# Substitutions in a nanobody against a Sphingomonas DUF3617 family protein

Target, a DUF3617 family protein from Sphingomonas: MTGRVRYAFLGVALTAAAPATLLSQIAPGLWEFSGPRNAPVRRVCLREPEVLARVEHQRRNCTQSIVRNDSITAIVDYTCPGAGFGNSKITMLTPRSMRIETQGISGEAPFAYVVQARRIGPCPAH

Starting nanobody, numbered sequentially like the target: DVQLQESGGGLVQAGGSLRLSCAASGSITSFNNVGWWRQAPGKEREFVARISISGIINLADSVKGRFTISIDSAENTLALQMNRLKPEDTAVYYCFAMLGGFYWGQGTQVTVSS

Computed backbone of the complex, before any changes:
Amino acid sequence: MTGRVRYAFLGVALTAAAPATLLSQIAPGLWEFSGPRNAPVRRVCLREPEVLARVEHQRRNCTQSIVRNDSITAIVDYTCPGAGFGNSKITMLTPRSMRIETQGISGEAPFAYVVQARRIGPCPAH
Amino acid sequence: DVQLQESGGGLVQAGGSLRLSCAASGSITSFNNVGWWRQAPGKEREFVARISISGIINLADSVKGRFTISIDSAENTLALQMNRLKPEDTAVYYCFAMLGGFYWGQGTQVTVSS
Repeated sequence: MTGRVRYAFLGVALTAAAPATLLSQIAPGLWEFSGPRNAPVRRVCLREPEVLARVEHQRRNCTQSIVRNDSITAIVDYTCPGAGFGNSKITMLTPRSMRIETQGISGEAPFAYVVQARRIGPCPAH
Repeated sequence: DVQLQESGGGLVQAGGSLRLSCAASGSITSFNNVGWWRQAPGKEREFVARISISGIINLADSVKGRFTISIDSAENTLALQMNRLKPEDTAVYYCFAMLGGFYWGQGTQVTVSS
């Protein structure tokens, strides 16, 4: 009697992890904003990474649409009822250093500028 | 640089309609924001409406329900449909575009008679 051995091919699905998106890589903490030219350096405690995109409108009642969010570039389109709107292009220079090109309307005034944002440490205790 | 040209302004009776158009020298769908501002005589300019690059539309409270902003990609134009016009809508209307900077058209006069 000839026996037949059937090999069940257990398909190992090699799942490649998707590259982390820029916005998912923004760590909470103390961030330093340099620019536009002649503006004082600002330090902001970021608890919510999406606030990085709203440099001019760091209010909590904004909504946003993510136009692009790959590993090195994010484009965020946002609206802040009663306070204006903006569009920000964020370019990752390093995991803790971003270039942000932003423009829109703040109240009734147009704005357009570039800032550098750098995470410099944890937020102060208070 | 971006060149913007408005058209479609004129005189209209209260309750009437007008359609403004704005032609752009570049692809209008590539701008971060496009929209309309207006300035009435003796007043500061006032935001009217915008479309963002992601298609988000915002209108000033004073024109919501009466004005509609749209893009005609085939004609490469921005439009403002103005319905139920009121005398207080009388102004010079300016098209604007945002791409690395701000660009403004020359303006078109809208006059709404009572």

All structures and binding outcomes here are computed predictions, not measurements.

## 1. Asn58 to Arg

The first design changes binder Asn58, a CDR2 residue that grazes target Thr79, to Arg. If this substitution is made, binding is likely to be far poorer than for the parent sequence, meaning the best design so far. No reliable binding pose emerges, perhaps because the long, charged side chain is hard to accommodate.

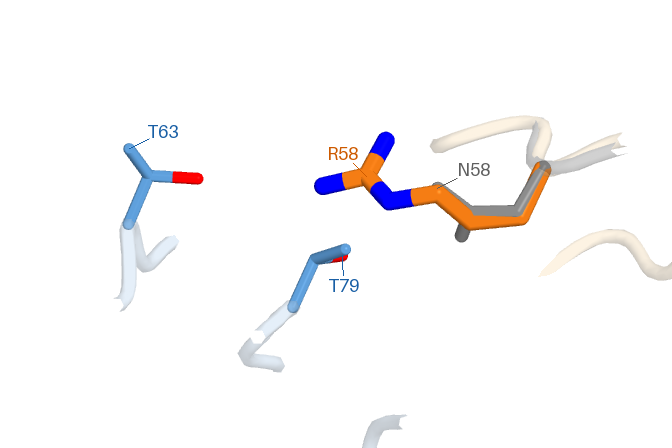
Asn58 to Arg, overlaid on the parent pose near target Thr63 and Thr79, with the old side chain gray, the new one orange and target residues blue. Here and below, any dashes link polar atoms that lie close in one sampled model; the discussion ignores those that don't recur across predictions.

## 2. Asn33 to Lys and Leu99 to Asn

Binder Asn33 in CDR1 rests against target Phe85, while Leu99 in CDR3 brushes target Gln103. In silico, this pair of substitutions should sharply lower affinity. The binder cannot be placed with confidence. Lysine may fit poorly beside the aromatic ring, but neither change is tested alone.

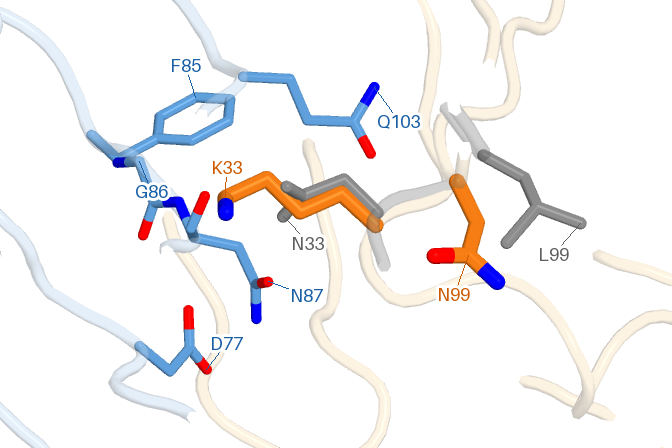
Asn33 to Lys and Leu99 to Asn, overlaid on the parent pose near target Phe85 and Gln103.

## 3. Ser52 to Gln

In CDR2, binder Ser52 hydrogen-bonds to target Asp77. Owing to the substitution, the complex is predicted to weaken, and its geometry becomes uncertain. Glutamine can also donate a hydrogen bond, but it may be too long for this space.

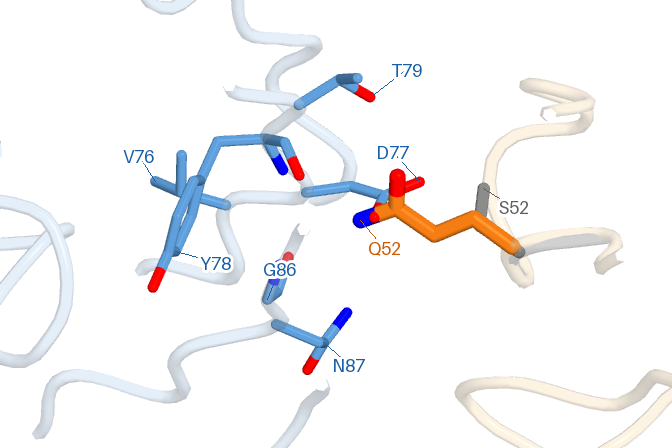
Ser52 to Gln, overlaid on the parent pose near target Asp77.

## 4. Ser52 to Val and Phe102 to Leu

Binder Ser52 bonds to target Asp77, and Phe102 in CDR3 covers target Gly104, Ile105, Pro110, Phe111 and Ala112. Assessed computationally, the design underperforms the parent sequence and has no dependable pose. Valine lacks serine's hydroxyl, a plausible cost, although the two effects are not separated.

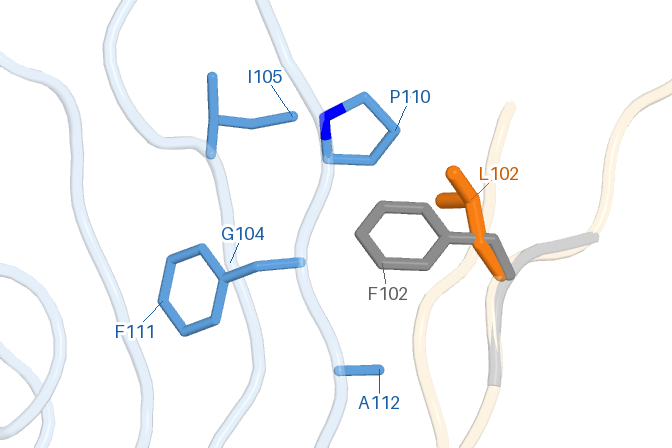
Phe102 to Leu, overlaid on the parent pose near target Ile105, Pro110 and Phe111.

## 5. Leu99 to Arg

Binder Leu99 has only a glancing contact with target Gln103. Against the target, arginine here makes for a better predicted binder, and it is carried forward.

Arg99 is just as peripheral, while binder Asn32 loses its hydrogen bond to target Gln103 and binder Met98 stops packing against that residue. These contacts do not explain the gain.

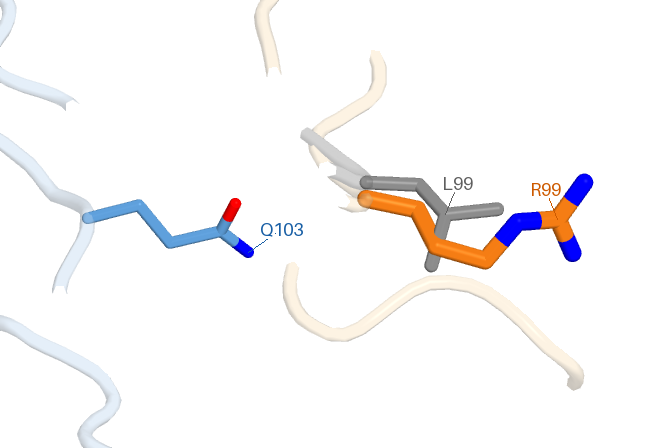
Leu99 to Arg beside target Gln103.

## 6. Arg50 to Leu, Ile56 to Leu and Arg99 to Gly

In CDR2, binder Arg50 hydrogen-bonds to target Thr79 and lies against Phe85, while binder Ile56 skims target Ser65, Asp77 and Thr79. Binder Arg99 grazes target Gln103. If all three substitutions are made, binding is likely to be poorer.

Leu50 still meets target Phe85 but cannot form the hydrogen bond. Among other rearrangements, binder Phe47 loses a backbone hydrogen bond to target Glu108, and binder Asn32 gains a bond to target Asn87. The losses may outweigh the gains, but no single substitution can be blamed.

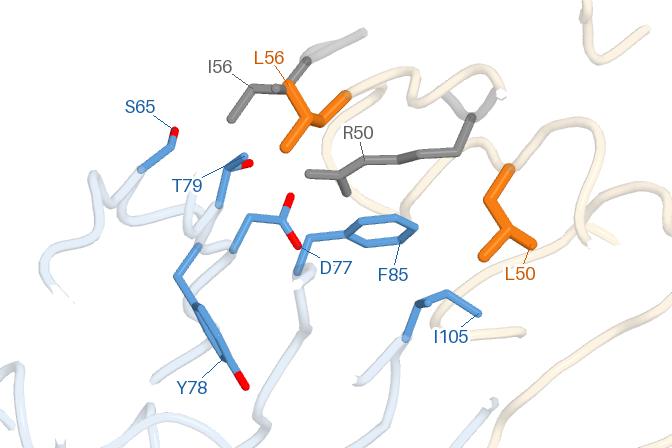
Arg50 to Leu and Ile56 to Leu near target Asp77, Thr79 and Phe85.

## 7. Arg50 to Tyr

Binder Arg50, the partner of target Thr79 and Phe85, now changes alone. In silico, tyrosine should greatly lower affinity, and no trustworthy pose is found. A rigid ring probably cannot reproduce arginine's combination of a flexible stem for packing and a charged, hydrogen-bonding tip.

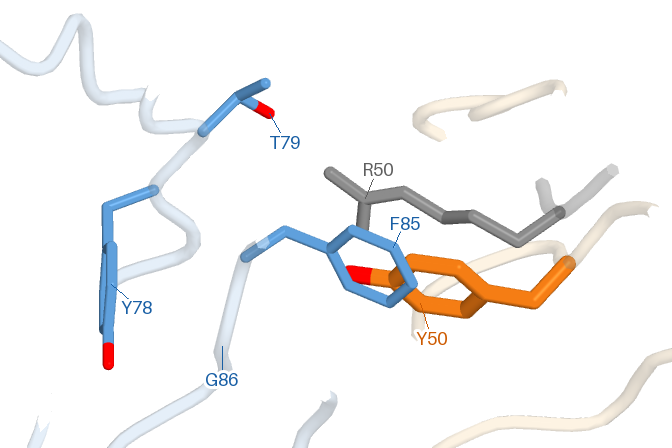
Arg50 to Tyr near target Thr79 and Phe85.

## 8. Ile53 to Arg and Met98 to Val

Binder Ile53 in CDR2 touches target Val67, and Met98 in CDR3 lies across target Phe85, Gly104 and Ile105. With both substitutions, the modelled complex weakens greatly and has no clear pose. A charge beside nonpolar target Val67 may be costly, though the shorter side chain at binder position 98 could also contribute.

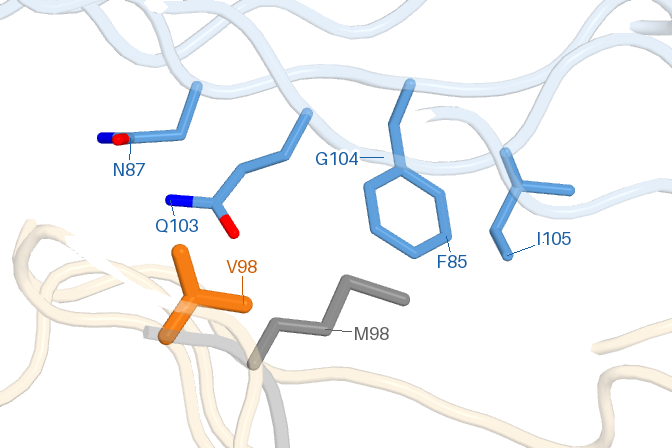
Met98 to Val near target Phe85, Gly104 and Ile105.

## 9. Met98 to Trp

Binder Met98 again starts out against target Phe85, Gly104 and Ile105. With tryptophan, the design is expected to fall far short of the parent sequence. Its placement is unresolved, possibly because the bulky indole keeps the two surfaces apart.

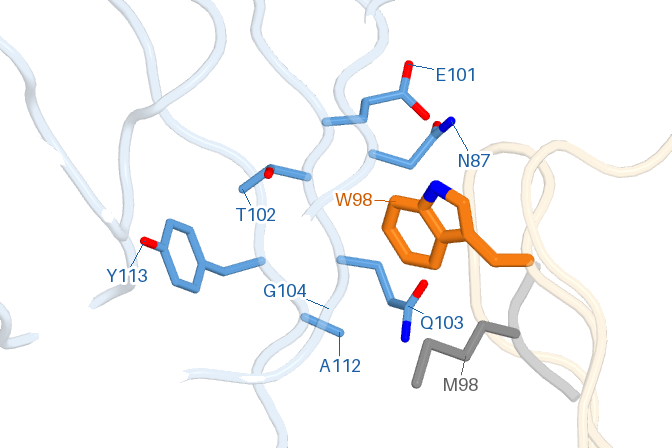
Met98 to Trp near target Gln103, Gly104 and Ala112.

## 10. Asn33 to Ser

Binder Asn33 sits against target Phe85. Serine here makes for a better predicted binder and joins the parent sequence.

Ser33 only brushes target Asp77. Elsewhere, binder Trp37, Asn58 and Met98 gain contacts with target Ala109, Thr79 and Gln103, respectively. However, binder Ser52 and Ser54 lose their hydrogen bonds to target Asp77, and Met98 leaves target Ile105. The benefit may come from this wider resettling.

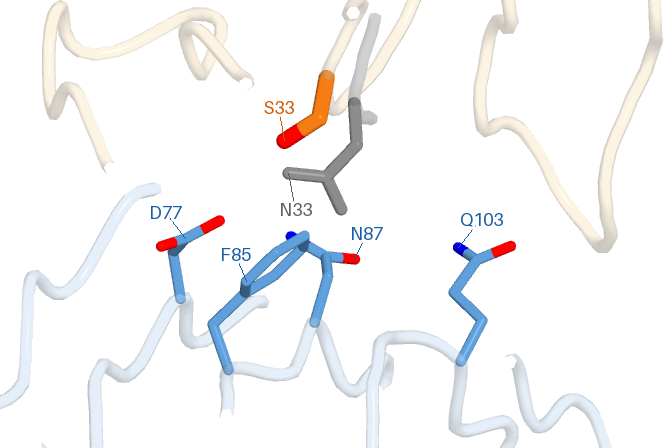
Asn33 to Ser near target Asp77 and Phe85.

## 11. Ser54 to Tyr, Met98 to Val and Phe102 to Leu

Binder Ser54 in CDR2 now scarcely reaches target Ser65. Met98 contacts target Phe85, Gln103 and Gly104, and Phe102 contacts target Gly104, Ile105 and Pro110. If these substitutions are made, binding is likely to be better, so all three are kept.

The pose shifts. Tyr54 spreads over target Val67, Ile75 and Asn87, Val98 meets target Phe85 and Ile105, and Leu102 meets target Ile105 and Pro110. Binder Arg50 gains a hydrogen bond to the backbone of target Tyr78, while binder Trp37 loses its packing. Covering a largely nonpolar patch with a ring plausibly helps, but this design cannot divide the credit.

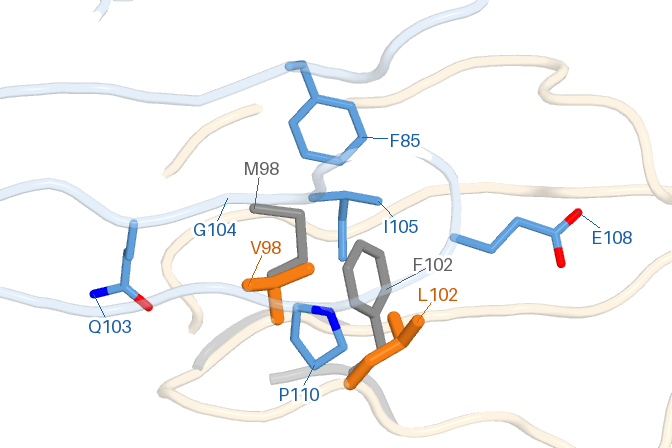
Met98 to Val and Phe102 to Leu near target Phe85, Ile105 and Pro110, with the old binder overlaid on the new pose.

## 12. Asn32 to Lys

In CDR1, binder Asn32 hydrogen-bonds to target Asn87 and leans on Gln103. In silico, lysine should lower affinity substantially.

Lys32 keeps the packing but not the bond. Binder Ser52 also loses its bond to target Asp77, which had returned in the parent sequence, and binder Tyr54 parts from target Asn87. The short amide seems to support a network of neighboring contacts.

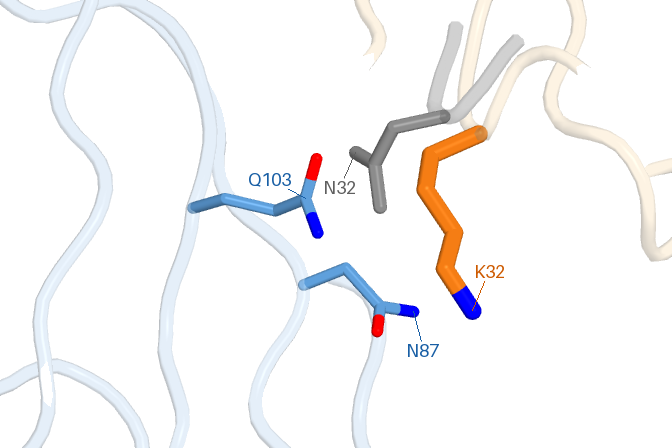
Asn32 to Lys beside target Asn87 and Gln103.

## 13. Ser33 to Asn and Gly100 to Arg

Binder Ser33 now rests on target Phe85, and Gly100 in CDR3 makes a backbone hydrogen bond to target Gln103. Owing to these substitutions, the predicted complex strengthens, and both are carried forward.

Both contacts persist, and Arg100 adds packing against target Ala112, although binder Val98 leaves target Phe85. The added surface may explain the gain, but the return to Asn33 could also matter in the shifted pose.

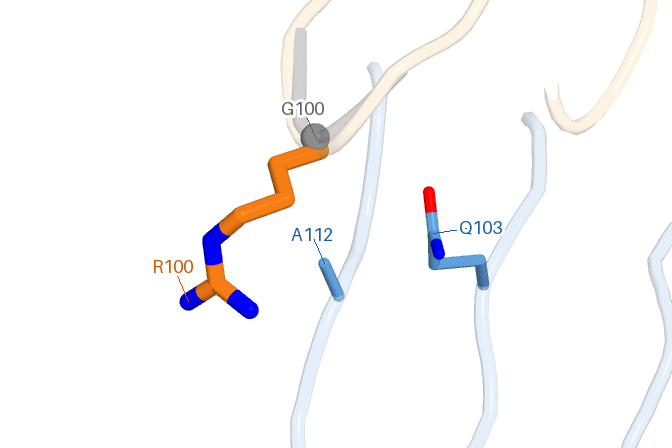
Gly100 to Arg beside target Gln103 and Ala112.

## 14. Tyr54 to Ser

Binder Tyr54 covers target Val67, Ile75 and Asn87. Assessed computationally, the reversion performs far below the parent sequence and leaves the pose in doubt. This isolated change supports the inference that the ring's packing matters, since serine is too small to span the patch.

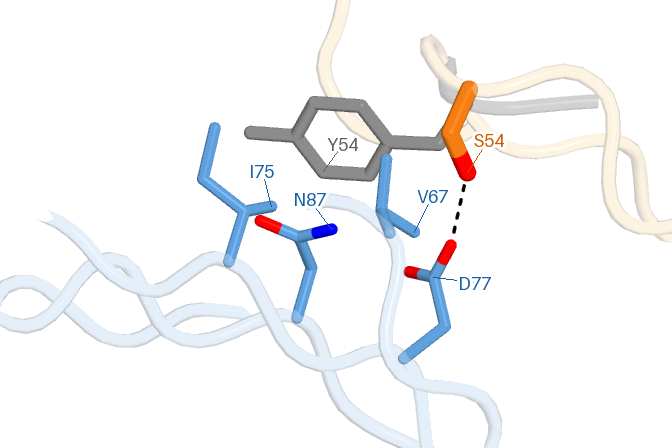
Tyr54 to Ser near target Val67, Ile75 and Asn87.

## 15. Ser52 to Asn, Gly101 to Val and Leu102 to Met

Binder Ser52 bonds to target Asp77. In CDR3, Gly101 grazes target Pro110, and Leu102 sits on target Ile105 and Pro110. Together, the substitutions make for a much worse predicted binder.

Each new residue keeps its predecessor's contacts. Yet binder Asn32 and Tyr54 lose their interactions with target Asn87, and binder Arg100 loses its backbone bond to target Gln103. Added bulk may displace these neighbors, though the responsible substitution is unknown.

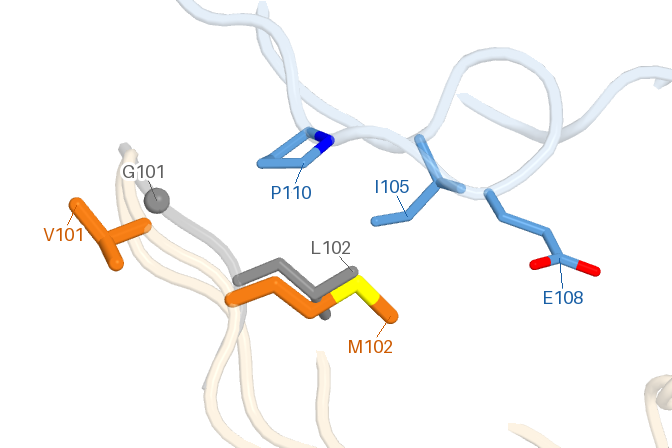
Gly101 to Val and Leu102 to Met near target Ile105 and Pro110.

## 16. Leu102 to Phe

Binder Leu102 contacts target Ile105 and Pro110. If phenylalanine is restored, binding is likely to be poorer. The ring reaches the same two residues, but a salt bridge between binder framework residue Arg45 and target Glu108 disappears. Leucine may leave more room for that pair to form.

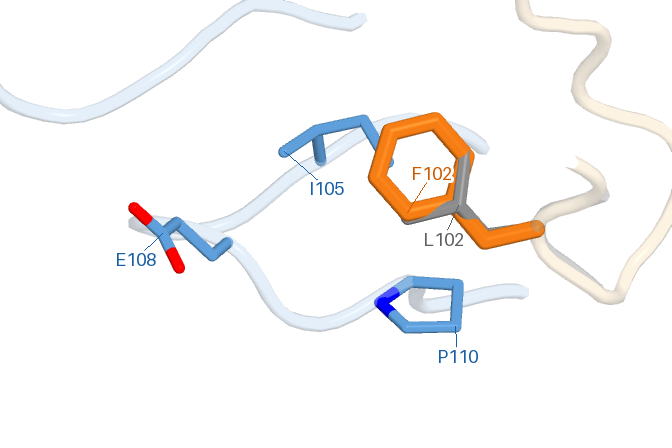
Leu102 to Phe near target Ile105, Glu108 and Pro110.

## 17. Arg100 to Tyr

Binder Arg100 makes a backbone bond to target Gln103 and touches target Ala112. In silico, tyrosine should leave affinity about the same, and the parent sequence keeps arginine. Tyr100 preserves both contacts and also lies against target Gln103, suggesting that packing matters more here than positive charge.

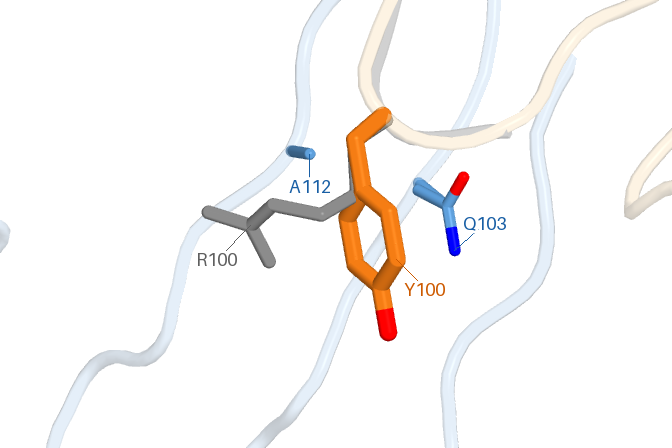
Arg100 to Tyr beside target Gln103 and Ala112.

## 18. Arg100 to Asp

Binder Arg100 again begins in contact with target Gln103 and Ala112. With aspartate, the complex is expected to weaken. Asp100 holds no consistent target contact, perhaps because a short, strongly hydrated side chain offers little packing surface.

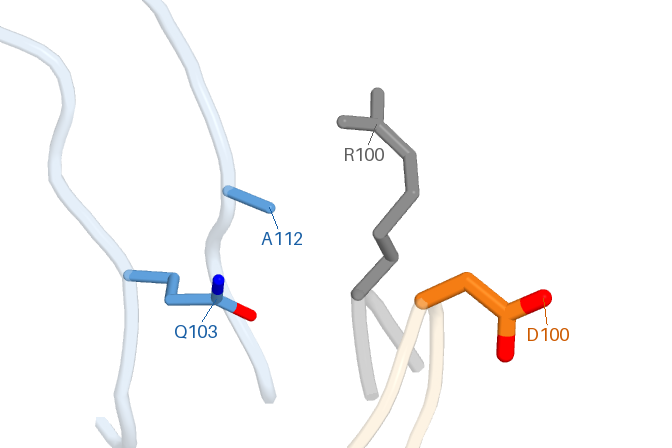
Arg100 to Asp near target Gln103 and Ala112.

## What the target wants from a binder

Design 13 is the best overall and is predicted to bind far better than the starting nanobody. It carries Ser54 to Tyr, Met98 to Val, Leu99 to Arg, Gly100 to Arg and Phe102 to Leu, with position 33 back at Asn.

Final sequence: DVQLQESGGGLVQAGGSLRLSCAASGSITSFNNVGWWRQAPGKEREFVARISIYGIINLADSVKGRFTISIDSAENTLALQMNRLKPEDTAVYYCFAVRRGLYWGQGTQVTVSS

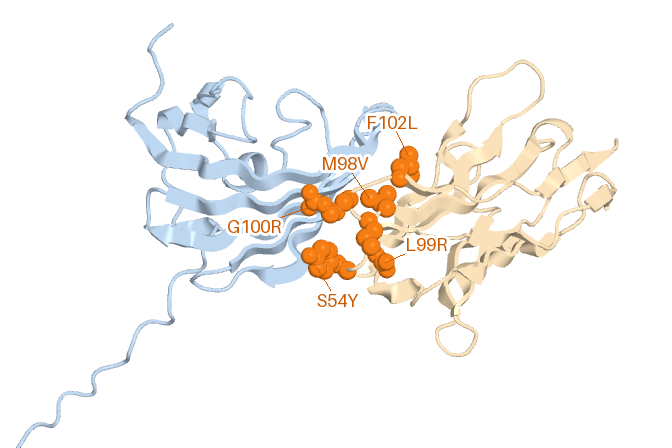
The final complex, with the target pale blue, the binder pale orange and side chains that differ from the start as orange spheres.

The predictions favor a closely fitted set of polar contacts. Binder Arg50 forms a salt bridge with target Asp77, hydrogen-bonds to target Thr79 and the Tyr78 backbone, and joins binder Asn33, Phe47 and Phe96 around target Phe85. Small polar side chains suit binder positions 32 and 52, where Asn and Ser bond to target Asn87 and Asp77, respectively.

Around these, the predictions favor an aromatic ring at binder position 54 over target Val67 and Ile75, and compact aliphatic residues at 98 and 102 against target Ile105. Binder position 100 suits a large side chain, Arg or Tyr, that reaches target Ala112. Arg is preferred at binder position 99, though its contacts do not show why.

The predictions disfavor replacing binder Arg50, enlarging Ser52, or introducing Lys32, Arg58, Trp98 or Asp100. They also depend on context: Val98 and Leu102 each appear in a poorer design before being kept alongside Tyr54, so a substitution is best judged together with its neighbors.